# A nanobody against a DUF982 domain protein

The target is a DUF982 domain-containing protein from Rhizobiaceae: MDPGRWDTPVTFEEDDRGGFRTITSAEEAARALLKRWPVDDGEEFWEAQRVCLAVMQGERPAEDSRSAFLKAAAEAGVFIRDQ

The starting binder is a nanobody of 120 residues: QVQLQESGGGLVQPGGSLRLSCAASGFTSDEYLMSWVRQAPGEGREWVSSINGDDGRTFYAKSVKGRFTIARDNVKNTLYLLMDSLKSDDTAVYYCAKFAMDSGRLSESWGQGTQVTVSS

The site comprises two helical stretches of the target and the loop between them. The first helix presents Arg31 and Leu34, the loop runs from basic Lys35 and Arg36 to acidic Asp40 and Asp41, and the second helix offers Phe45, Trp46, Leu53 and Met56 around polar Gln49 and Arg50. The binder's CDR2 meets the loop, while CDR1 and CDR3 reach both helices.

Every structure and change in binding described here is a computational prediction, and none has been confirmed by measurement. Numbering is sequential along each chain and follows no antibody scheme. Each mutant is made from the best binder so far, the incumbent.

## Contacts spanning the loop and helices

We begin with glutamate 31 to lysine, serine 35 to threonine and aspartate 54 to asparagine. The glutamate forms a salt bridge with target Arg31, the serine lies against target Trp46, and the aspartate against target Lys35. This mutant is predicted to be a looser binder than the starting design, which stays. It has no reliable pose, but putting a positive charge opposite an arginine is a plausible cost.

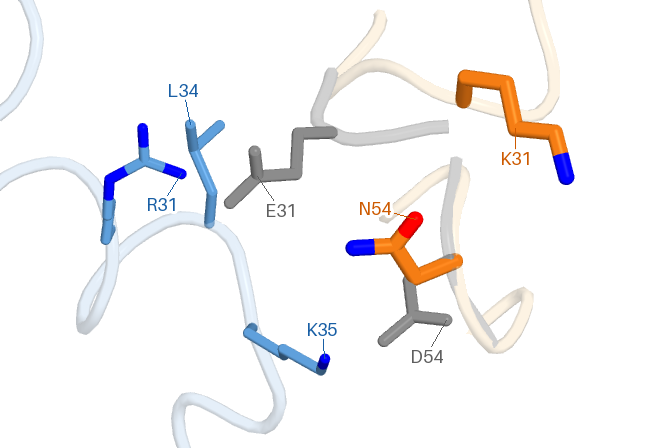
Aspartate 54 to asparagine and glutamate 31 to lysine are laid onto the earlier pose, with old side chains gray, new ones orange, and target Arg31, Leu34 and Lys35 blue. Throughout, dashed lines are the polar contacts of just the one model drawn; only those that persist from model to model count as bonds in the text.

Next come arginine 57 to histidine, phenylalanine 99 to histidine and leucine 106 to tyrosine. On the target, the arginine hydrogen-bonds to the Trp37 backbone, the phenylalanine touches Gln49 and Leu53, and the leucine meets Leu53 and Met56. The computed effect on binding is to reduce it. The new contacts are uncertain, though making both hydrophobic CDR3 residues more polar may spoil their fit to the second helix.

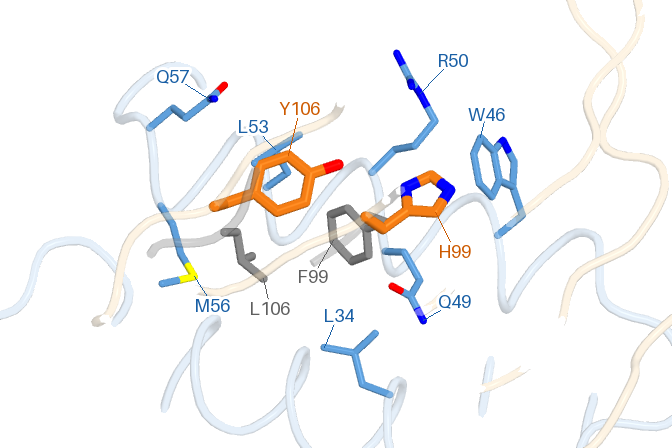
Leucine 106 to tyrosine and phenylalanine 99 to histidine are overlaid on the earlier pose near target Gln49, Leu53 and Met56.

Another mutant combines serine 35 to isoleucine, asparagine 52 to phenylalanine and glycine 104 to tyrosine. The serine adjoins target Trp46, the asparagine hydrogen-bonds to the backbone of target Leu34, and the glycine grazes target Glu27, Arg31 and Met56. The predicted affinity trails the incumbent's. No dependable pose emerges; phenylalanine cannot make the asparagine's hydrogen bond, and each mutation adds bulk that may not fit.

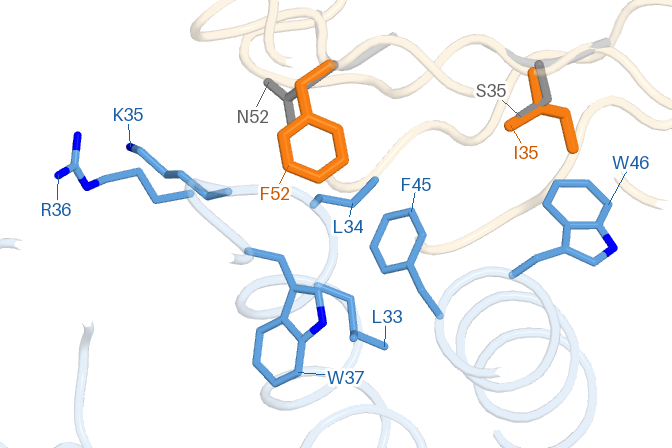
Asparagine 52 to phenylalanine and serine 35 to isoleucine are placed on the earlier pose by target Leu34, Trp37 and Trp46.

Aspartate 55 to leucine, phenylalanine 59 to methionine and serine 107 to isoleucine come together. The phenylalanine rests on target Val39 and Phe45, whereas the aspartate only brushes target Arg36, and the serine target Leu53. This binder is expected to underperform the incumbent. Its placement is unresolved, and the old contacts single out no cause.

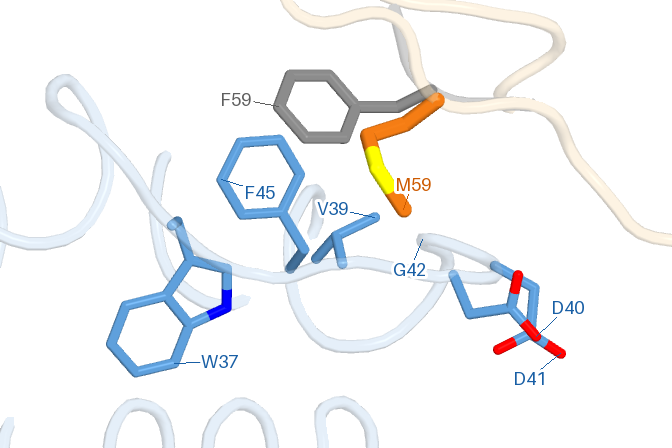
Phenylalanine 59 to methionine is superimposed on the earlier pose beside target Val39, Asp40 and Phe45.

Now take leucine 33 to valine, glycine 104 to isoleucine and glutamate 108 to threonine. The leucine contacts target Phe45 and Gln49, the glycine skims the target surface, and the glutamate pairs with target Arg50 while touching Leu53. Modelled binding falls short of the incumbent's. Without a trustworthy pose, I can only suggest lost reach at positions 33 and 108, or crowding at 104.

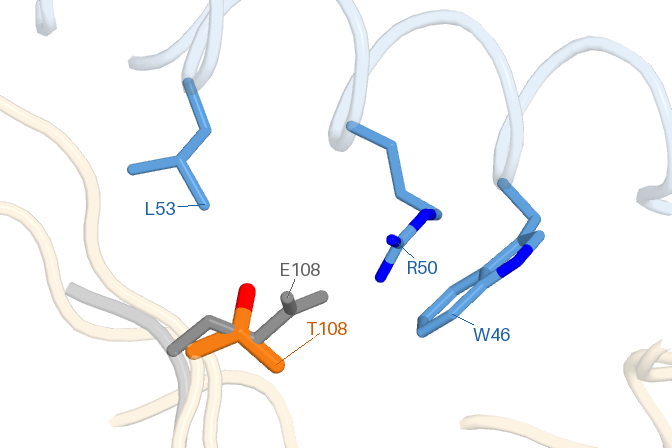
Glutamate 108 to threonine is laid onto the earlier pose with target Trp46, Arg50 and Leu53.

## Around target Phe45, Trp46 and Gln49

Serine 35 to arginine, on its own, replaces the small residue beside target Trp46. Carrying it, the binder is predicted to attach more firmly, and this mutant becomes the incumbent.

Binder Arg35 keeps the tryptophan contact and adds a hydrogen bond to target Gln49. A long, flexible side chain with a polar tip probably suits this spot because it can do both. The surroundings shift too: binder Asp55 gains a salt bridge to target Arg36, and binder Trp47 trades target Gly42 for Asp40. Binder Phe59 and Lys62 lose touch with target Phe45 and Asp41, respectively.

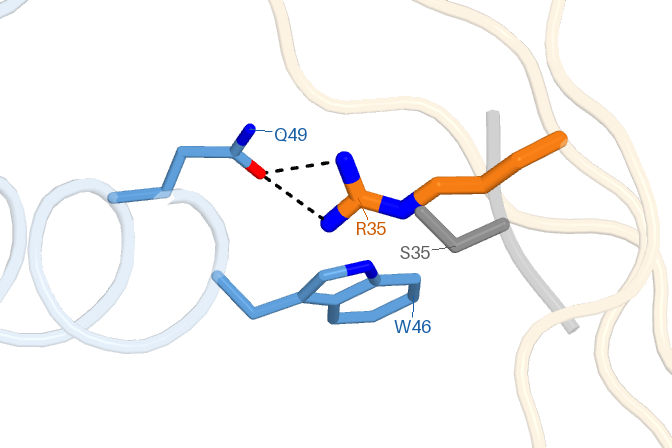
Serine 35 to arginine is shown with target Trp46 and Gln49.

On that background come leucine 33 to arginine, aspartate 54 to serine and phenylalanine 59 to leucine. Here the original leucine touches target Phe45, the aspartate target Lys35, and the phenylalanine target Val39 and Asp40. The prediction flags this mutant as far looser than the incumbent. Its contacts cannot be assigned, but burying a charge where leucine met an aromatic ring could be expensive.

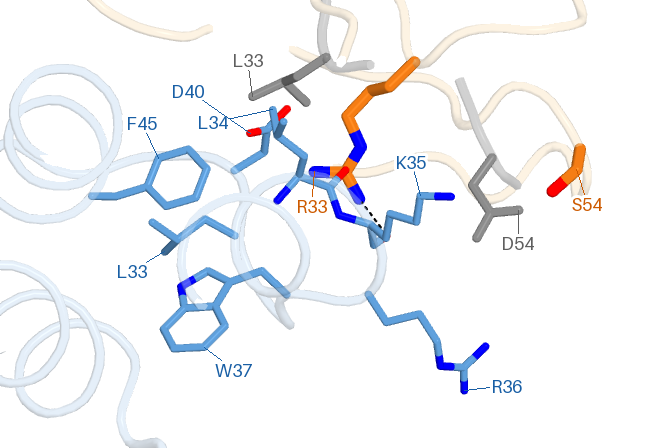
Leucine 33 to arginine and aspartate 54 to serine appear near target Lys35, Trp37 and Phe45.

Arginine 35 to serine is then combined with leucine 106 to proline and serine 107 to tyrosine. The arginine engages target Trp46 and Gln49, the leucine nestles among target Ala30, Cys52, Leu53 and Met56, and binder Ser107 just reaches target Leu53. The expected effect is to reduce binding greatly. No pose is convincing, but the reversion undoes a favorable mutation, and proline probably covers the hydrophobic patch poorly.

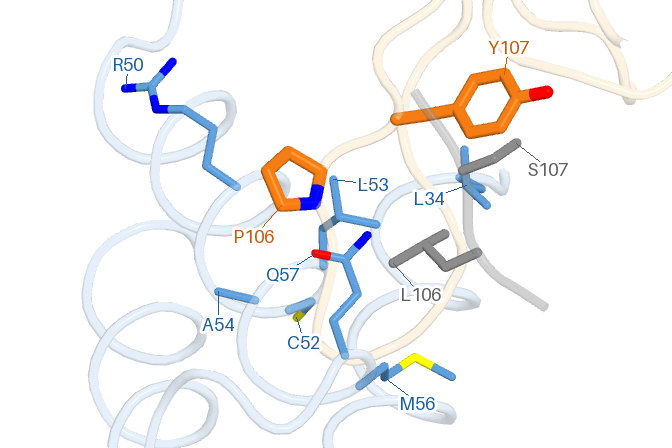
Leucine 106 to proline and serine 107 to tyrosine are overlaid on the earlier pose by target Cys52, Leu53 and Met56.

## CDR2 on the loop, CDR1 and CDR3 on the helices

The next mutant carries asparagine 52 to arginine, methionine 101 to tyrosine and glutamate 108 to phenylalanine. The asparagine bonds to the backbone of target Leu34, and the methionine lies on target Arg31 and Met56. The glutamate by now lacks its salt bridge and only grazes target Leu53. The computed affinity exceeds the incumbent's, so all three mutations are carried forward.

Binder Arg52 leans on target Arg36 and hydrogen-bonds to the backbone of target Trp37. Binder Tyr101 lies against target Glu27 and Arg31, hydrogen-bonding to the glutamate, and binder Phe108 meets target Trp46. Exchanging an underused charge for aromatic packing seems helpful, as do the new polar contacts, but their contributions cannot be separated.

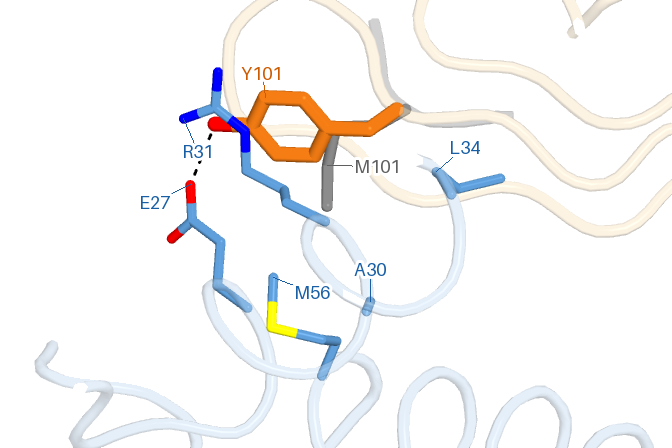
Methionine 101 to tyrosine is shown with target Glu27, Arg31 and Met56.

Serine 107 to threonine adds a methyl group to a residue that scarcely reaches target Leu53. This mutant's predicted binding roughly parallels the incumbent's, and the serine stays. Threonine makes the same glancing contact, which probably explains the indifference, although binder Phe108 does pick up target Gln49.

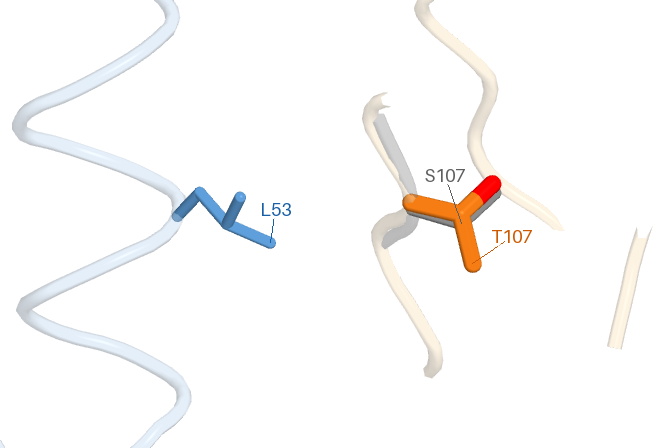
Serine 107 to threonine is shown beside target Leu53.

Glutamate 31 to asparagine, phenylalanine 59 to tyrosine and leucine 106 to valine follow. The glutamate pairs with target Arg31, the phenylalanine now touches target Asp40, and the leucine covers target Ala30, Cys52, Leu53 and Met56. With these mutations, the binder is expected to hold far less firmly. The pose is uncertain; a lost charge pair and a shorter hydrophobic side chain are both reasonable suspects.

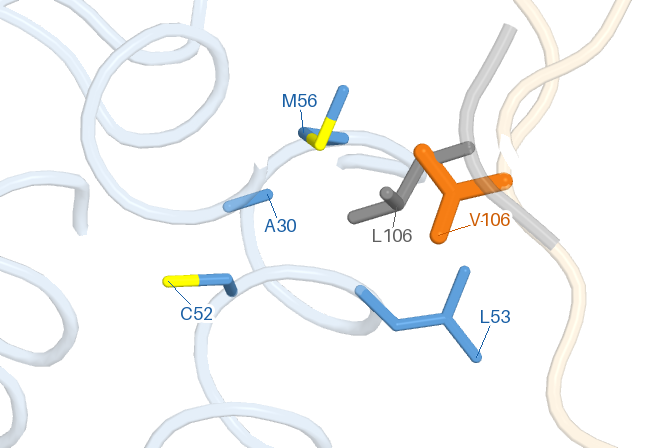
Leucine 106 to valine appears among target Ala30, Cys52, Leu53 and Met56.

Leucine 33 to alanine, alone, shortens the binder side chain resting on target Phe45. This one is predicted to be far looser than the incumbent. Although it yields no reliable pose, the single mutation suggests that leucine's hydrophobic bulk matters here. That also fits the earlier mutants containing the smaller valine or the charged arginine.

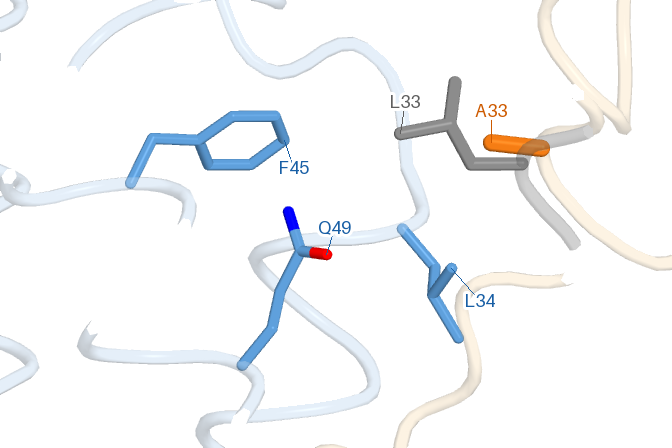
Leucine 33 to alanine is placed on the earlier pose near target Leu34, Phe45 and Gln49.

Phenylalanine 59 to histidine is paired with serine 107 to glycine. The phenylalanine sits against target Asp40, and the serine brushes target Leu53. The modelled effect on binding is to improve it greatly, and this becomes the incumbent.

Binder His59 hydrogen-bonds to target Asp40, while binder Gly107 remains marginal. Binder Arg35 gains a hydrogen bond to the backbone of target Asp40, and binder Arg52 gives up its packing against target Arg36 while adding bonds to the backbones of target Leu33 and Leu34. A compact polar ring plausibly suits the carboxylate better than phenylalanine does. Methionine, leucine and the longer tyrosine all appeared at position 59 in losing combinations, which is consistent, but the glycine may contribute by letting CDR3 relax.

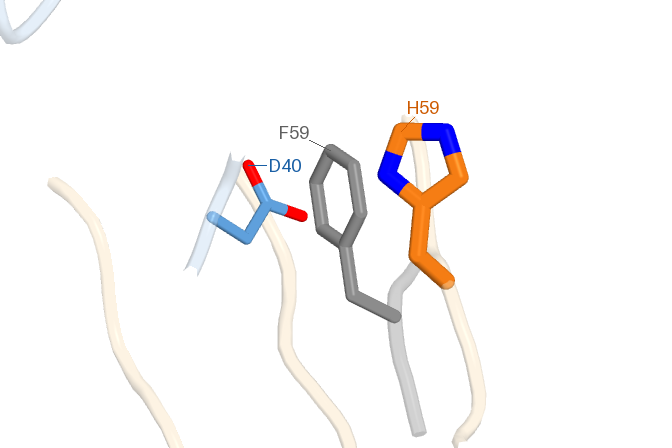
Phenylalanine 59 to histidine is shown with target Asp40.

## CDR3 and its neighbors

Consider glutamate 31 to glutamine, arginine 57 to glutamate and phenylalanine 99 to arginine. Binder Glu31 pairs with target Arg31, and binder Arg57 bonds to the target's Trp37 backbone, close to the like charge of its Arg36. The phenylalanine now lies among target Ala30, Leu33, Leu34 and Gln49. Predicted affinity trails the incumbent's by a wide margin. No pose is dependable, but a charge in that largely hydrophobic patch and a lost salt bridge could outweigh any relief of repulsion.

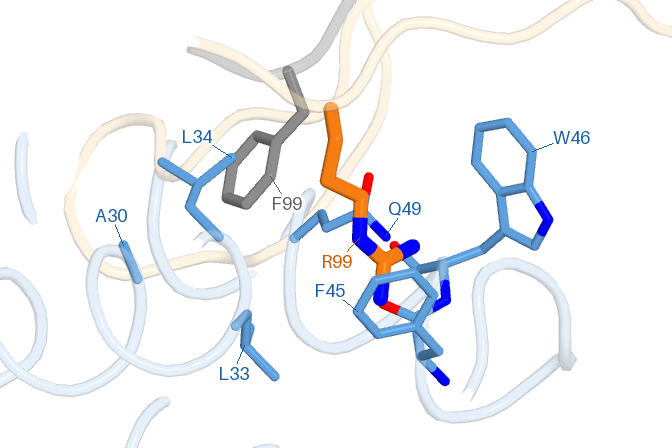
Phenylalanine 99 to arginine is overlaid on the earlier pose among target Ala30, Leu33, Leu34 and Gln49.

Arginine 35 to tryptophan comes with phenylalanine 99 to threonine. The arginine links target Asp40, Trp46 and Gln49, and the phenylalanine occupies the patch just described. This binder is computed to underperform the incumbent badly. Its contacts are unknown, though a rigid indole is unlikely to reproduce arginine's hydrogen bonds, and threonine would offer much less nonpolar surface.

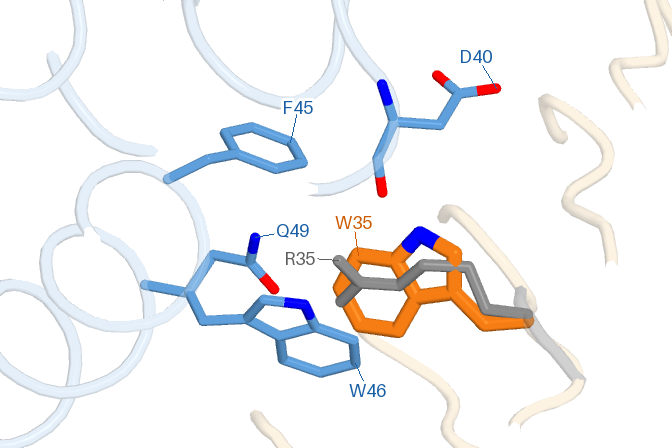
Arginine 35 to tryptophan is laid onto the earlier pose with target Asp40, Trp46 and Gln49.

Glycine 104 to tyrosine is now tested alone, at a position in light contact with target Glu27 and Met56. The mutant's predicted binding falls far below the incumbent's. No secure pose explains this. There may be little room for a side chain, or CDR3 may need glycine's backbone freedom; either fits the earlier combinations with tyrosine or isoleucine here.

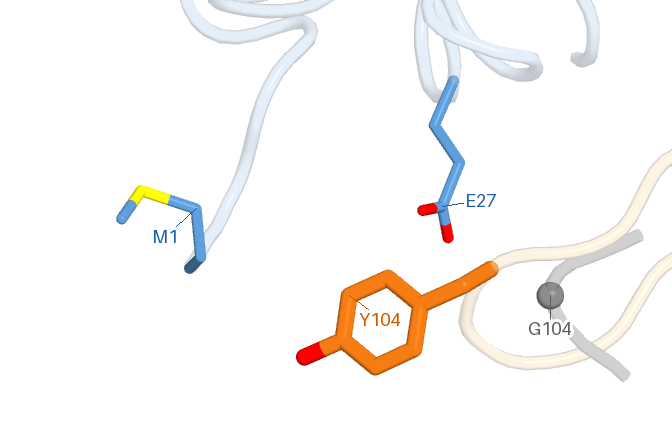
Glycine 104 to tyrosine is shown near target Met1 and Glu27.

Alanine 97 to valine is combined with leucine 106 to glutamine. The alanine touches target Trp46, and the leucine still covers target Ala30, Cys52, Leu53 and Met56. Carrying both mutations, the binder is predicted to attach far less firmly. Its placement is again uncertain, but an amide probably suits that nonpolar patch poorly, and valine might crowd the tryptophan.

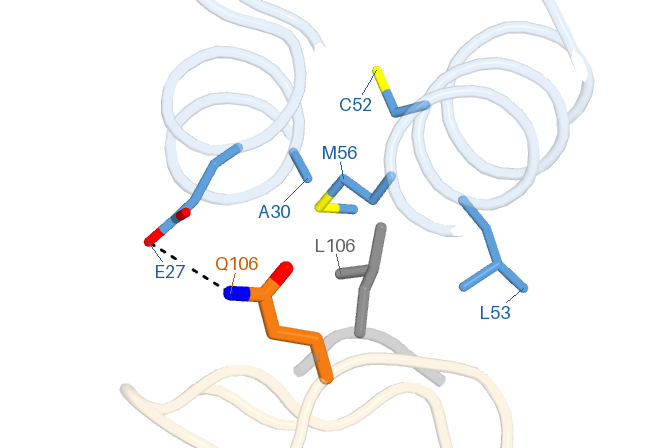
Leucine 106 to glutamine appears with target Ala30, Cys52, Leu53 and Met56.

## The interface as a whole

The best design carries serine 35 to arginine, asparagine 52 to arginine, phenylalanine 59 to histidine, methionine 101 to tyrosine, serine 107 to glycine and glutamate 108 to phenylalanine. It is predicted to bind far better than the starting nanobody, with a confidently modelled interface.

Its sequence is: QVQLQESGGGLVQPGGSLRLSCAASGFTSDEYLMRWVRQAPGEGREWVSSIRGDDGRTHYAKSVKGRFTIARDNVKNTLYLLMDSLKSDDTAVYYCAKFAYDSGRLGFSWGQGTQVTVSS

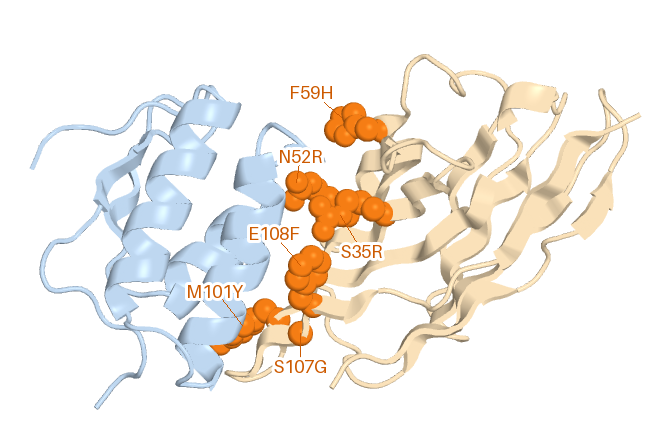
The whole complex shows the target in pale blue, the binder in pale orange and the mutated side chains as orange spheres.

Along the target's loop, the predictions favor hydrogen-bond donors. Binder Arg35, the only mutation shown to help by itself, bridges the backbone of target Asp40 to Trp46 and Gln49 on the second helix. Binder Ser50 and His59 bond to that same aspartate, while binder Arg52 forms a salt bridge with it and bonds to the target backbone at Leu33, Leu34, Trp37 and Val39.

On the helices, they favor substantial hydrophobic side chains: binder Leu33 against target Phe45, binder Phe99 against the first helix's leucines, binder Leu106 by target Leu53 and Met56, and binder Phe108 joining Val37, Ala97 and Trp110 around target Trp46. Binder Glu31 and Tyr101 complement the target's charged Arg31 and Glu27.

The clearest things to avoid in the binder are trimming Leu33 to alanine and enlarging Gly104 to tyrosine. Removing the charge at 31, or putting polar or smaller residues at 99 and 106, also looks unfavorable, though that evidence comes only from combined mutations.